Q: What surface does this minibinder cover on the monkeypox virus resolvase OPG149?

Target: METSTSSSQSLIPLPMSKKDYSSEIICAFDIGAKNPARTVLEVKDNSVRVLDISKLDWSSDWERRIAQDLSQYEYTTVLLERQPRRSPYVKFIYFIKGFLYHTSAAKVICVSPVMSGNSYRDRKKRSVEAFLDWMDTFGLRDSVPDRRKLDDVADSFNLAMRYVLDKWNTNYTPYNRCKYRNYIKKM

Starting binder: MSVEERIEKALEPARELKRMAAAQADPDIRHWVTARINEDGNLVVSVKARGPGDAEPSTVFALETNLR

Here is the predicted structure of the unmutated complex.
Amino acid sequence: METSTSSSQSLIPLPMSKKDYSSEIICAFDIGAKNPARTVLEVKDNSVRVLDISKLDWSSDWERRIAQDLSQYEYTTVLLERQPRRSPYVKFIYFIKGFLYHTSAAKVICVSPVMSGNSYRDRKKRSVEAFLDWMDTFGLRDSVPDRRKLDDVADSFNLAMRYVLDKWNTNYTPYNRCKYRNYIKKM
Amino acid sequence: MSVEERIEKALEPARELKRMAAAQADPDIRHWVTARINEDGNLVVSVKARGPGDAEPSTVFALETNLR
């Protein structure tokens, strides 16, 4: 039997598997050829933990490599940064959508970038700063290499984390107020 | 980074999330932050909420962090 070694490199010392099939497994990709990146978050019982943060490589044999990267976890949601129609990376978006449509029940969502405004360099700087703050929060800062070439993993992490925080914020305000109103009606 | 420093770094965003949740919720719902070690040995920092008449607090949002 022949096994292919992925060129991906996880920032998590011991990548964790999904613990419970009732969990949401949220994957965000920073799309690119040489330095795509992936963040995988698990949400269970309103609790968020980091399962994986990886640098990937889609510069060659990318159909096989993407398929392997998509198969490593049983995602419930896959987030893809929206690409301009003229982007050389639009092919990856279509491939990922087609692959997951036929192989998975995962919800695939194209999302806007997290950082906007100002220069490209400033947006990348803010992305890395936010990522490092979260790494401190999650106790993963010691696993992060020096700041060189962190922008791709940072972009993927911020996409995933924004999705979780936006979903929490949307779910909290209207339904918590309704929950309280329903309790009062029973009294 | 010491365990105490890691706990404080996890608490910072939880306090902000608590403030955001309290600002959006019915004013009679109380919110607070807790920290505990779970069965896997990981720190879990939680935003808790409890309305009048609720028997038990509920978890609004939590972050599980690696202490190792």
């Amino acid at each position: 039997m022949e096994t292919s070694t992925s060129s991906s490199q996880s920032l998590i010392p011991l990548p964790m598997s999904k613990k419970d099939y009732s969990s949401e497994i949220i994957c965000a990709f920073d799309i690119g050829a040489k330095n795509p990146a992936r963040t995988v978050l698990e949400v269970k019982d309103n609790s968020v933990r980091v399962l994986d943060i990886s640098k990937l490589d889609w510069s060659s044999d990318w159909e096989r490599r993407i398929a392997q990267d998509l198969s490593q976890y049983e995602y419930t949601t896959v987030l893809l940064e929206r690409q301009p129609r003229r982007s050389p990376y639009v092919k990856f978006i279509y491939f990922i959508k087609g692959f997951l449509y036929h192989t998975s029940a995962a919800k695939v969502i194209c999302v806007s970038p997290v950082m906007s405004g100002n220069s490209y360099r400033d947006r990348k700087k803010r992305s890395v700063e936010a990522f490092l703050d979260w790494m401190d929060t999650f106790g993963l800062r010691d696993s992060v290499p020096d700041r060189r070439k962190l922008d791709d993993v940072a972009d993927s992490f911020n996409l995933a984390m924004r999705y979780v925080l936006d979903k929490w914020n949307t779910n909290y305000t209207p339904y918590n107020r309704c929950k309280y109103r329903n309790y009062i009606k029973k009294m | 980074m010491s365990v105490e420093e890691r706990i404080e770094k996890a608490l910072e965003p939880a306090r902000e999330l608590k403030r955001m949740a309290a600002a959006q919720a019915d004013p009679d719902i109380r919110h607070w932050v807790t920290a505990r070690i779970n069965e896997d040995g990981n720190l879990v920092v939680s935003v808790k909420a409890r309305g009048p008449g609720d028997a038990e607090p509920s978890t609004v949002f939590a972050l599980e962090t690696n202490l190792r």

A: It covers a strand edge and neighboring helices rich in aromatic side chains. The structures are modeled, so every effect on binding is a prediction, not a measurement.

Q: What comes of the first round, Lys9 to His in the binder's first helix and Val60 to Thr in its third strand?

A: Computed binding goes down, so the starting design stays. His9 keeps lysine's contacts. Thr60 still lies against target Trp168 and Tyr172, adding a backbone hydrogen bond to the latter, but binder Ala21 and His31 lose Tyr172. A hydroxyl may suit this aromatic patch poorly, though either substitution could be responsible.

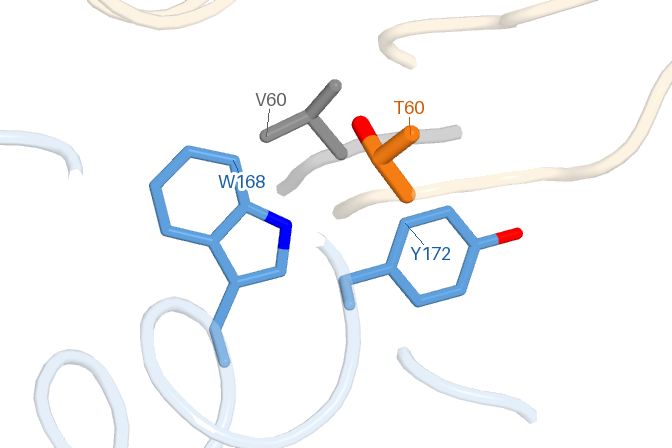
Val60 to Thr, with the old side chain gray, the new one orange, and target Trp168 and Tyr172 blue. Each close-up shows one of several predicted models, with close polar atoms joined by dashes; the description keeps to bonds found in a majority of the models.

Q: And Thr65 to Val, in the third strand?

A: Predicted binding is improved, making this the best design so far. Both residues touch target Phe138, and replacing a hydroxyl with a methyl probably suits that nonpolar ring.

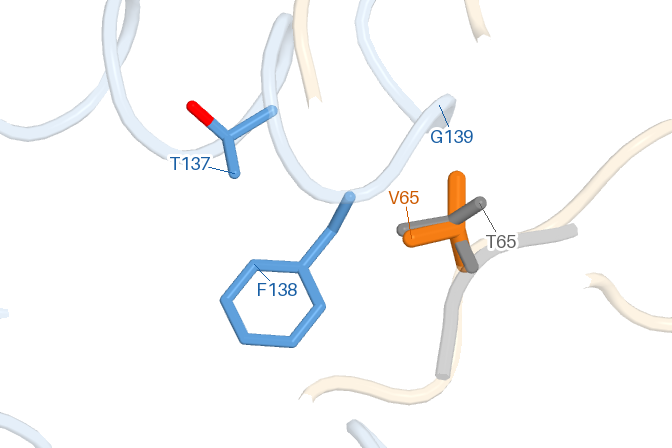
Thr65 to Val, with target Thr137, Phe138 and Gly139.

Q: What about Ala62 to Gln with Glu64 to Leu, on the same strand?

A: Computed binding drops sharply, and neither is kept. Ala62 and Glu64 pair backbones with the target's strand, and Glu64 forms a salt bridge with target Arg49. Leucine cannot supply that charge, but the variant has no reliable placement, leaving the cause uncertain.

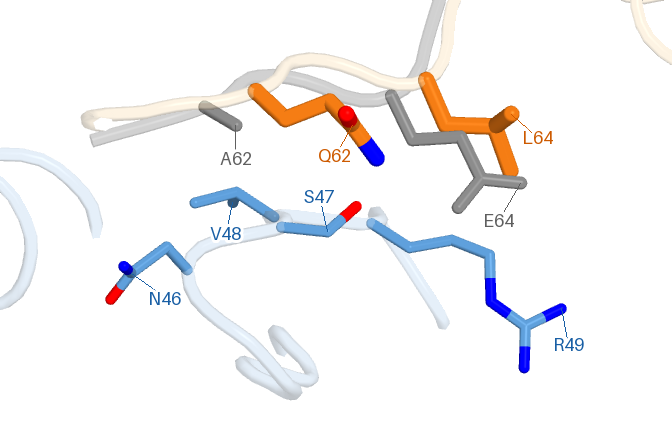
Ala62 to Gln and Glu64 to Leu, with target Asn46 through Arg49.

Q: How does Ala62 to Ser fare?

A: It is computed to be unfavorable, so alanine stays. Serine retains the backbone bonds to target Asn46 and Val48 and the contact with Ser47, while binder Asp40 loses its salt bridge to target Arg49. Even a little extra bulk or polarity may fit poorly here.

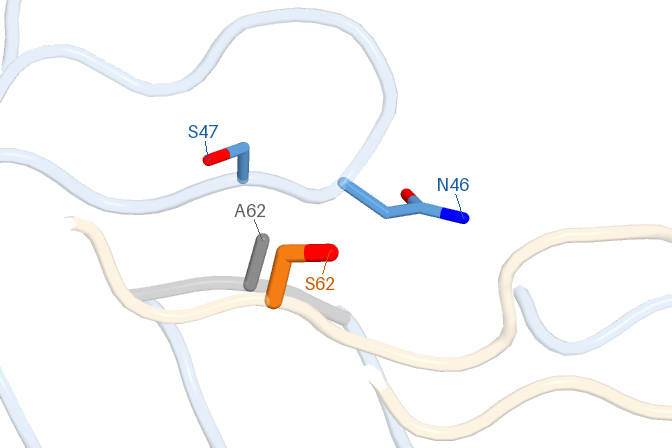
Ala62 to Ser, with target Asn46 and Ser47.

Q: And Ala21 to Leu, in the first helix, with Ala62 to Ile?

A: Predicted binding is greatly reduced, and both are dropped. Ala21 only grazes target Tyr172, whereas Ala62 sits against target Ser47. The variant cannot be placed with confidence. Isoleucine might crowd the paired strands, but leucine could contribute too.

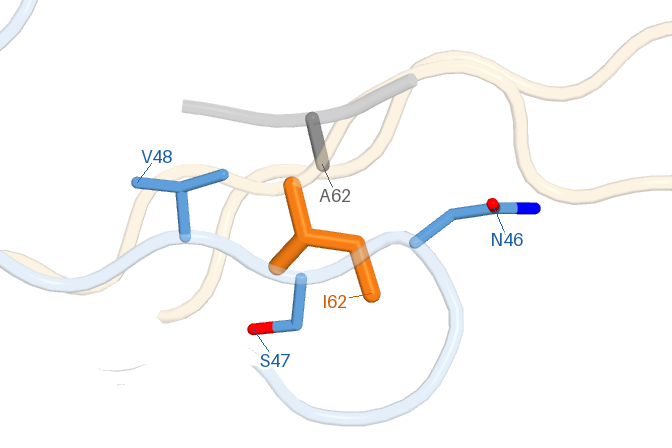
Ala62 to Ile, with target Asn46, Ser47 and Val48.

Q: What does Pro13 to Met do in the first helix?

A: It is predicted to boost binding and is carried forward. Proline touches target Thr137, and methionine reaches Trp134 as well. The longer nonpolar side chain probably covers more of this patch, and removing proline may also steady the helix.

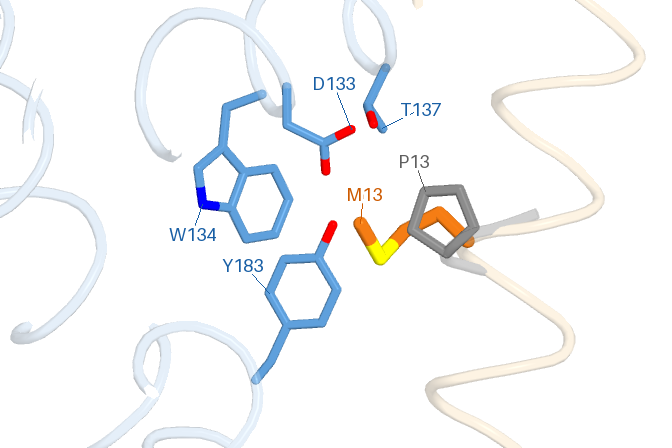
Pro13 to Met, with target Asp133, Trp134, Thr137 and Tyr183.

Q: What of Glu16 to Tyr in that helix, with Arg50 to Gln in the second strand?

A: Computed binding goes up, and both join the best design so far. Neither position contacts the target consistently, before or after. Binder Ala21, Ala25 and His31 gain packing against target Tyr172, so the benefit may be indirect, and it cannot be assigned to either substitution.

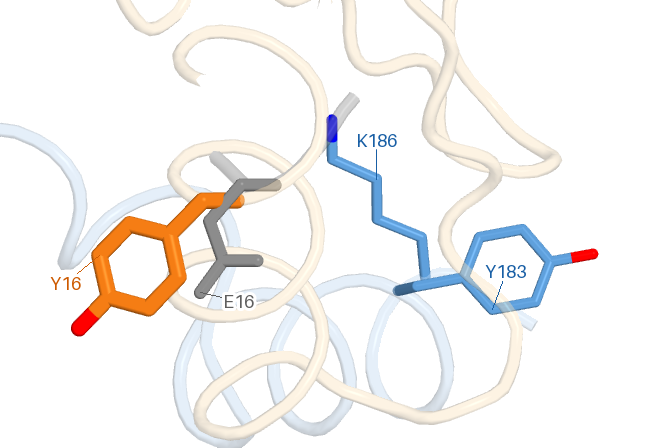
Glu16 to Tyr, with target Tyr183 and Lys186.

Q: How about Val65 to Ala?

A: This is computed to be favorable, and alanine is kept. It still touches target Phe138. Nearby, binder Arg6 gains a hydrogen bond to the backbone of target Gly139 as binder Asn66 loses one. With valine ahead of threonine and alanine ahead of valine, the site seems to prefer something small and nonpolar.

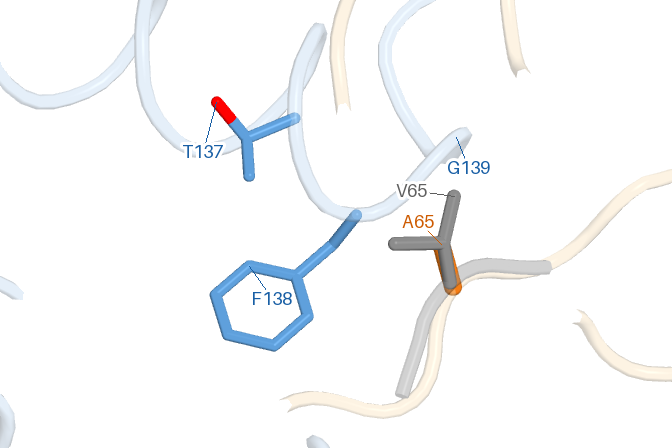
Val65 to Ala, with target Thr137, Phe138 and Gly139.

Q: And Met20 to Asn, in the first helix?

A: Predicted binding is essentially unchanged, so methionine stays. It has no lasting target contact, while asparagine brushes target Asn171, Thr173 and Asn176. The binder shifts, gaining contact with target Pro174 and losing some with Trp168, perhaps an even trade.

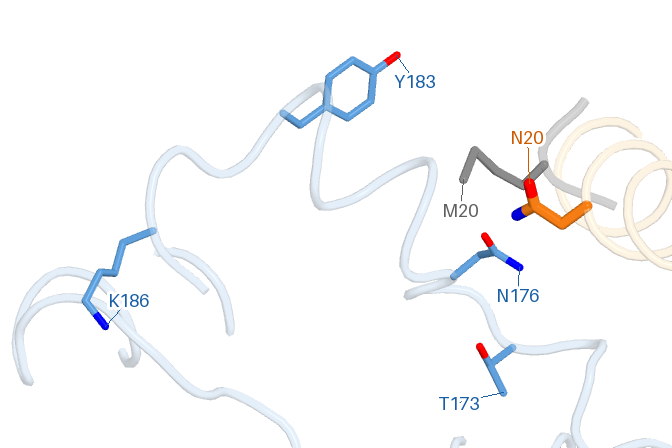
Met20 to Asn, with target Thr173, Asn176, Tyr183 and Lys186.

Q: What happens in the round with Ser58 to Tyr and Leu63 to Met, both in the third strand?

A: Computed binding holds about level, and neither is adopted. Ser58 skims target Tyr175, whereas tyrosine rests on Tyr172. At binder position 63, methionine keeps target Phe138 but exchanges Val48 and Trp134 for Thr137. The pair could conceal opposing effects.

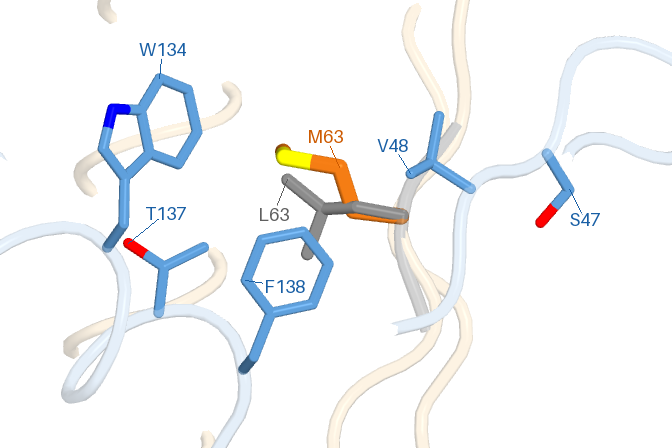
Leu63 to Met, with target Val48, Trp134, Thr137 and Phe138.

Q: What about Asp54 to Leu, in a loop?

A: It is computed to be roughly neutral, so aspartate remains. A hydrogen bond to target Tyr175 gives way to packing on the same residue. Tyrosine offers both a hydroxyl and a ring, which may explain why either partner serves.

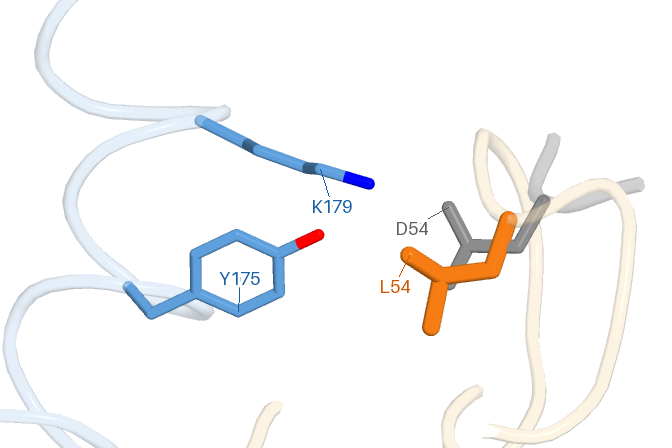
Asp54 to Leu, with target Tyr175 and Lys179.

Q: And Met13 to Phe?

A: Predicted binding hardly moves, and methionine is retained. Both side chains lie against target Trp134 and Thr137, suggesting that either large nonpolar group will do. The binder also shifts, gaining a salt bridge to target Asp133 while giving up some contact with Trp168.

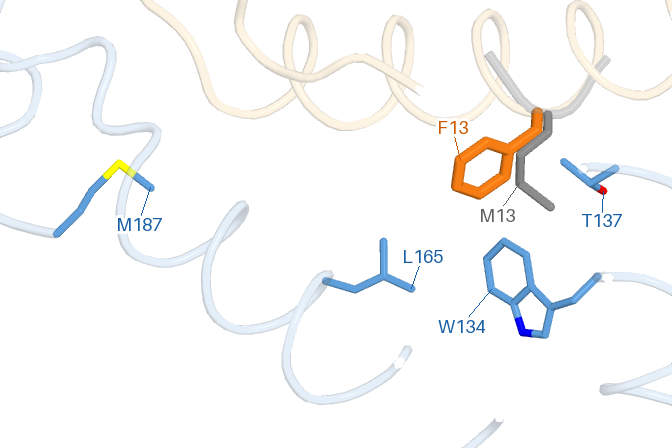
Met13 to Phe, with target Trp134, Thr137, Leu165 and Met187.

Q: How does Val60 to Tyr turn out?

A: It is predicted to diminish binding, so valine stays. Tyrosine keeps target Tyr172 and adds a hydrogen bond to Asn176, but loses valine's packing and backbone bond with Trp168. The ring may be too large to sit where valine does.

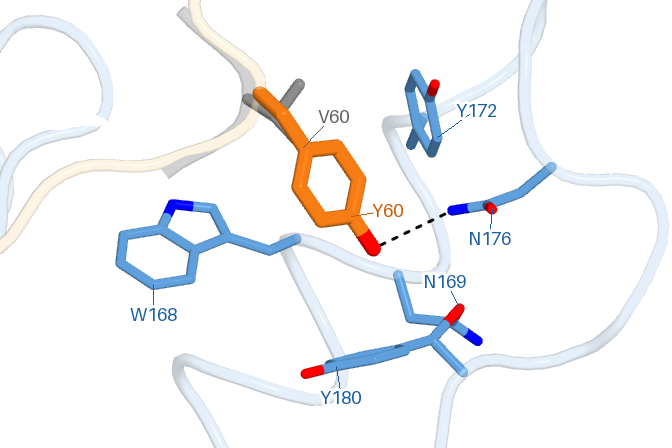
Val60 to Tyr, with target Trp168, Tyr172 and Asn176.

Q: What about Gln24 to Asn, in the first helix?

A: Computed binding is about the same, and glutamine stays. It lightly touches target Asn169, Tyr175 and Asn176, while the shorter asparagine settles against Tyr175. Binder Ala21 loses target Trp168, possibly offsetting that gain.

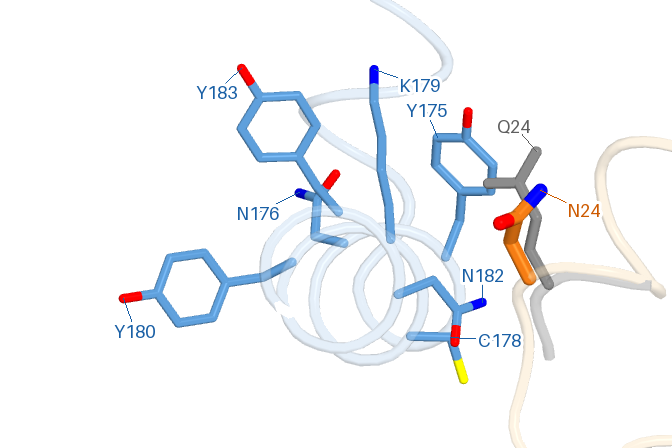
Gln24 to Asn, with target residues including Tyr175 and Asn176.

Q: And Ala62 to His?

A: Computed binding goes down steeply, and the substitution is rejected. Alanine pairs with the backbone of target Asn46 and Val48, but histidine yields no dependable pose. As a lone substitution, it pins the loss on position 62. Lack of room would also fit the serine, glutamine and isoleucine rounds.

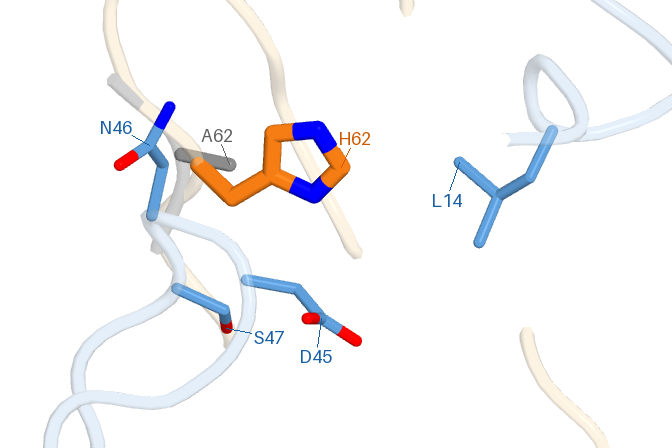
Ala62 to His, with the old binder overlaid on the new pose and target Leu14, Asp45, Asn46 and Ser47.

Q: Which design is best overall?

A: The one carrying Pro13 to Met, Glu16 to Tyr, Arg50 to Gln and Thr65 to Ala. Its predicted binding is greatly improved over the start, and its interface is modeled with confidence.

Its sequence: MSVEERIEKALEMARYLKRMAAAQADPDIRHWVTARINEDGNLVVSVKAQGPGDAEPSTVFALEANLR

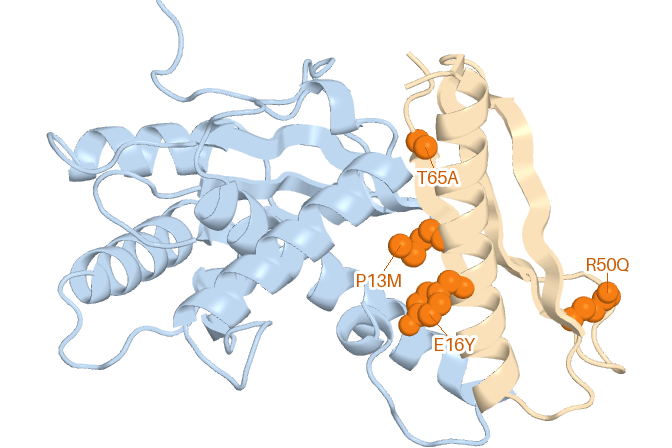
The final complex, with the target pale blue, the binder pale orange and the changed side chains as orange spheres.

Q: So what does this target want from a binder?

A: The predictions favor a strand that pairs with target Asn46 and Val48 through the backbone of binder Ala62 and Glu64. Around it they favor nonpolar packing: binder Val60 on target Trp168 and Tyr172, binder Phe61 among target Val48, Val164, Leu165 and Trp168, and binder Leu63 against target Val48, Trp134 and Phe138.

They also favor a large nonpolar residue at binder position 13, alanine at 65, and Tyr16 with Gln50 as a pair. Positions 20, 24 and 54 tolerate the substitutions tried. The predictions argue against tyrosine at 60, possibly threonine there too, and above all against anything larger than alanine at 62.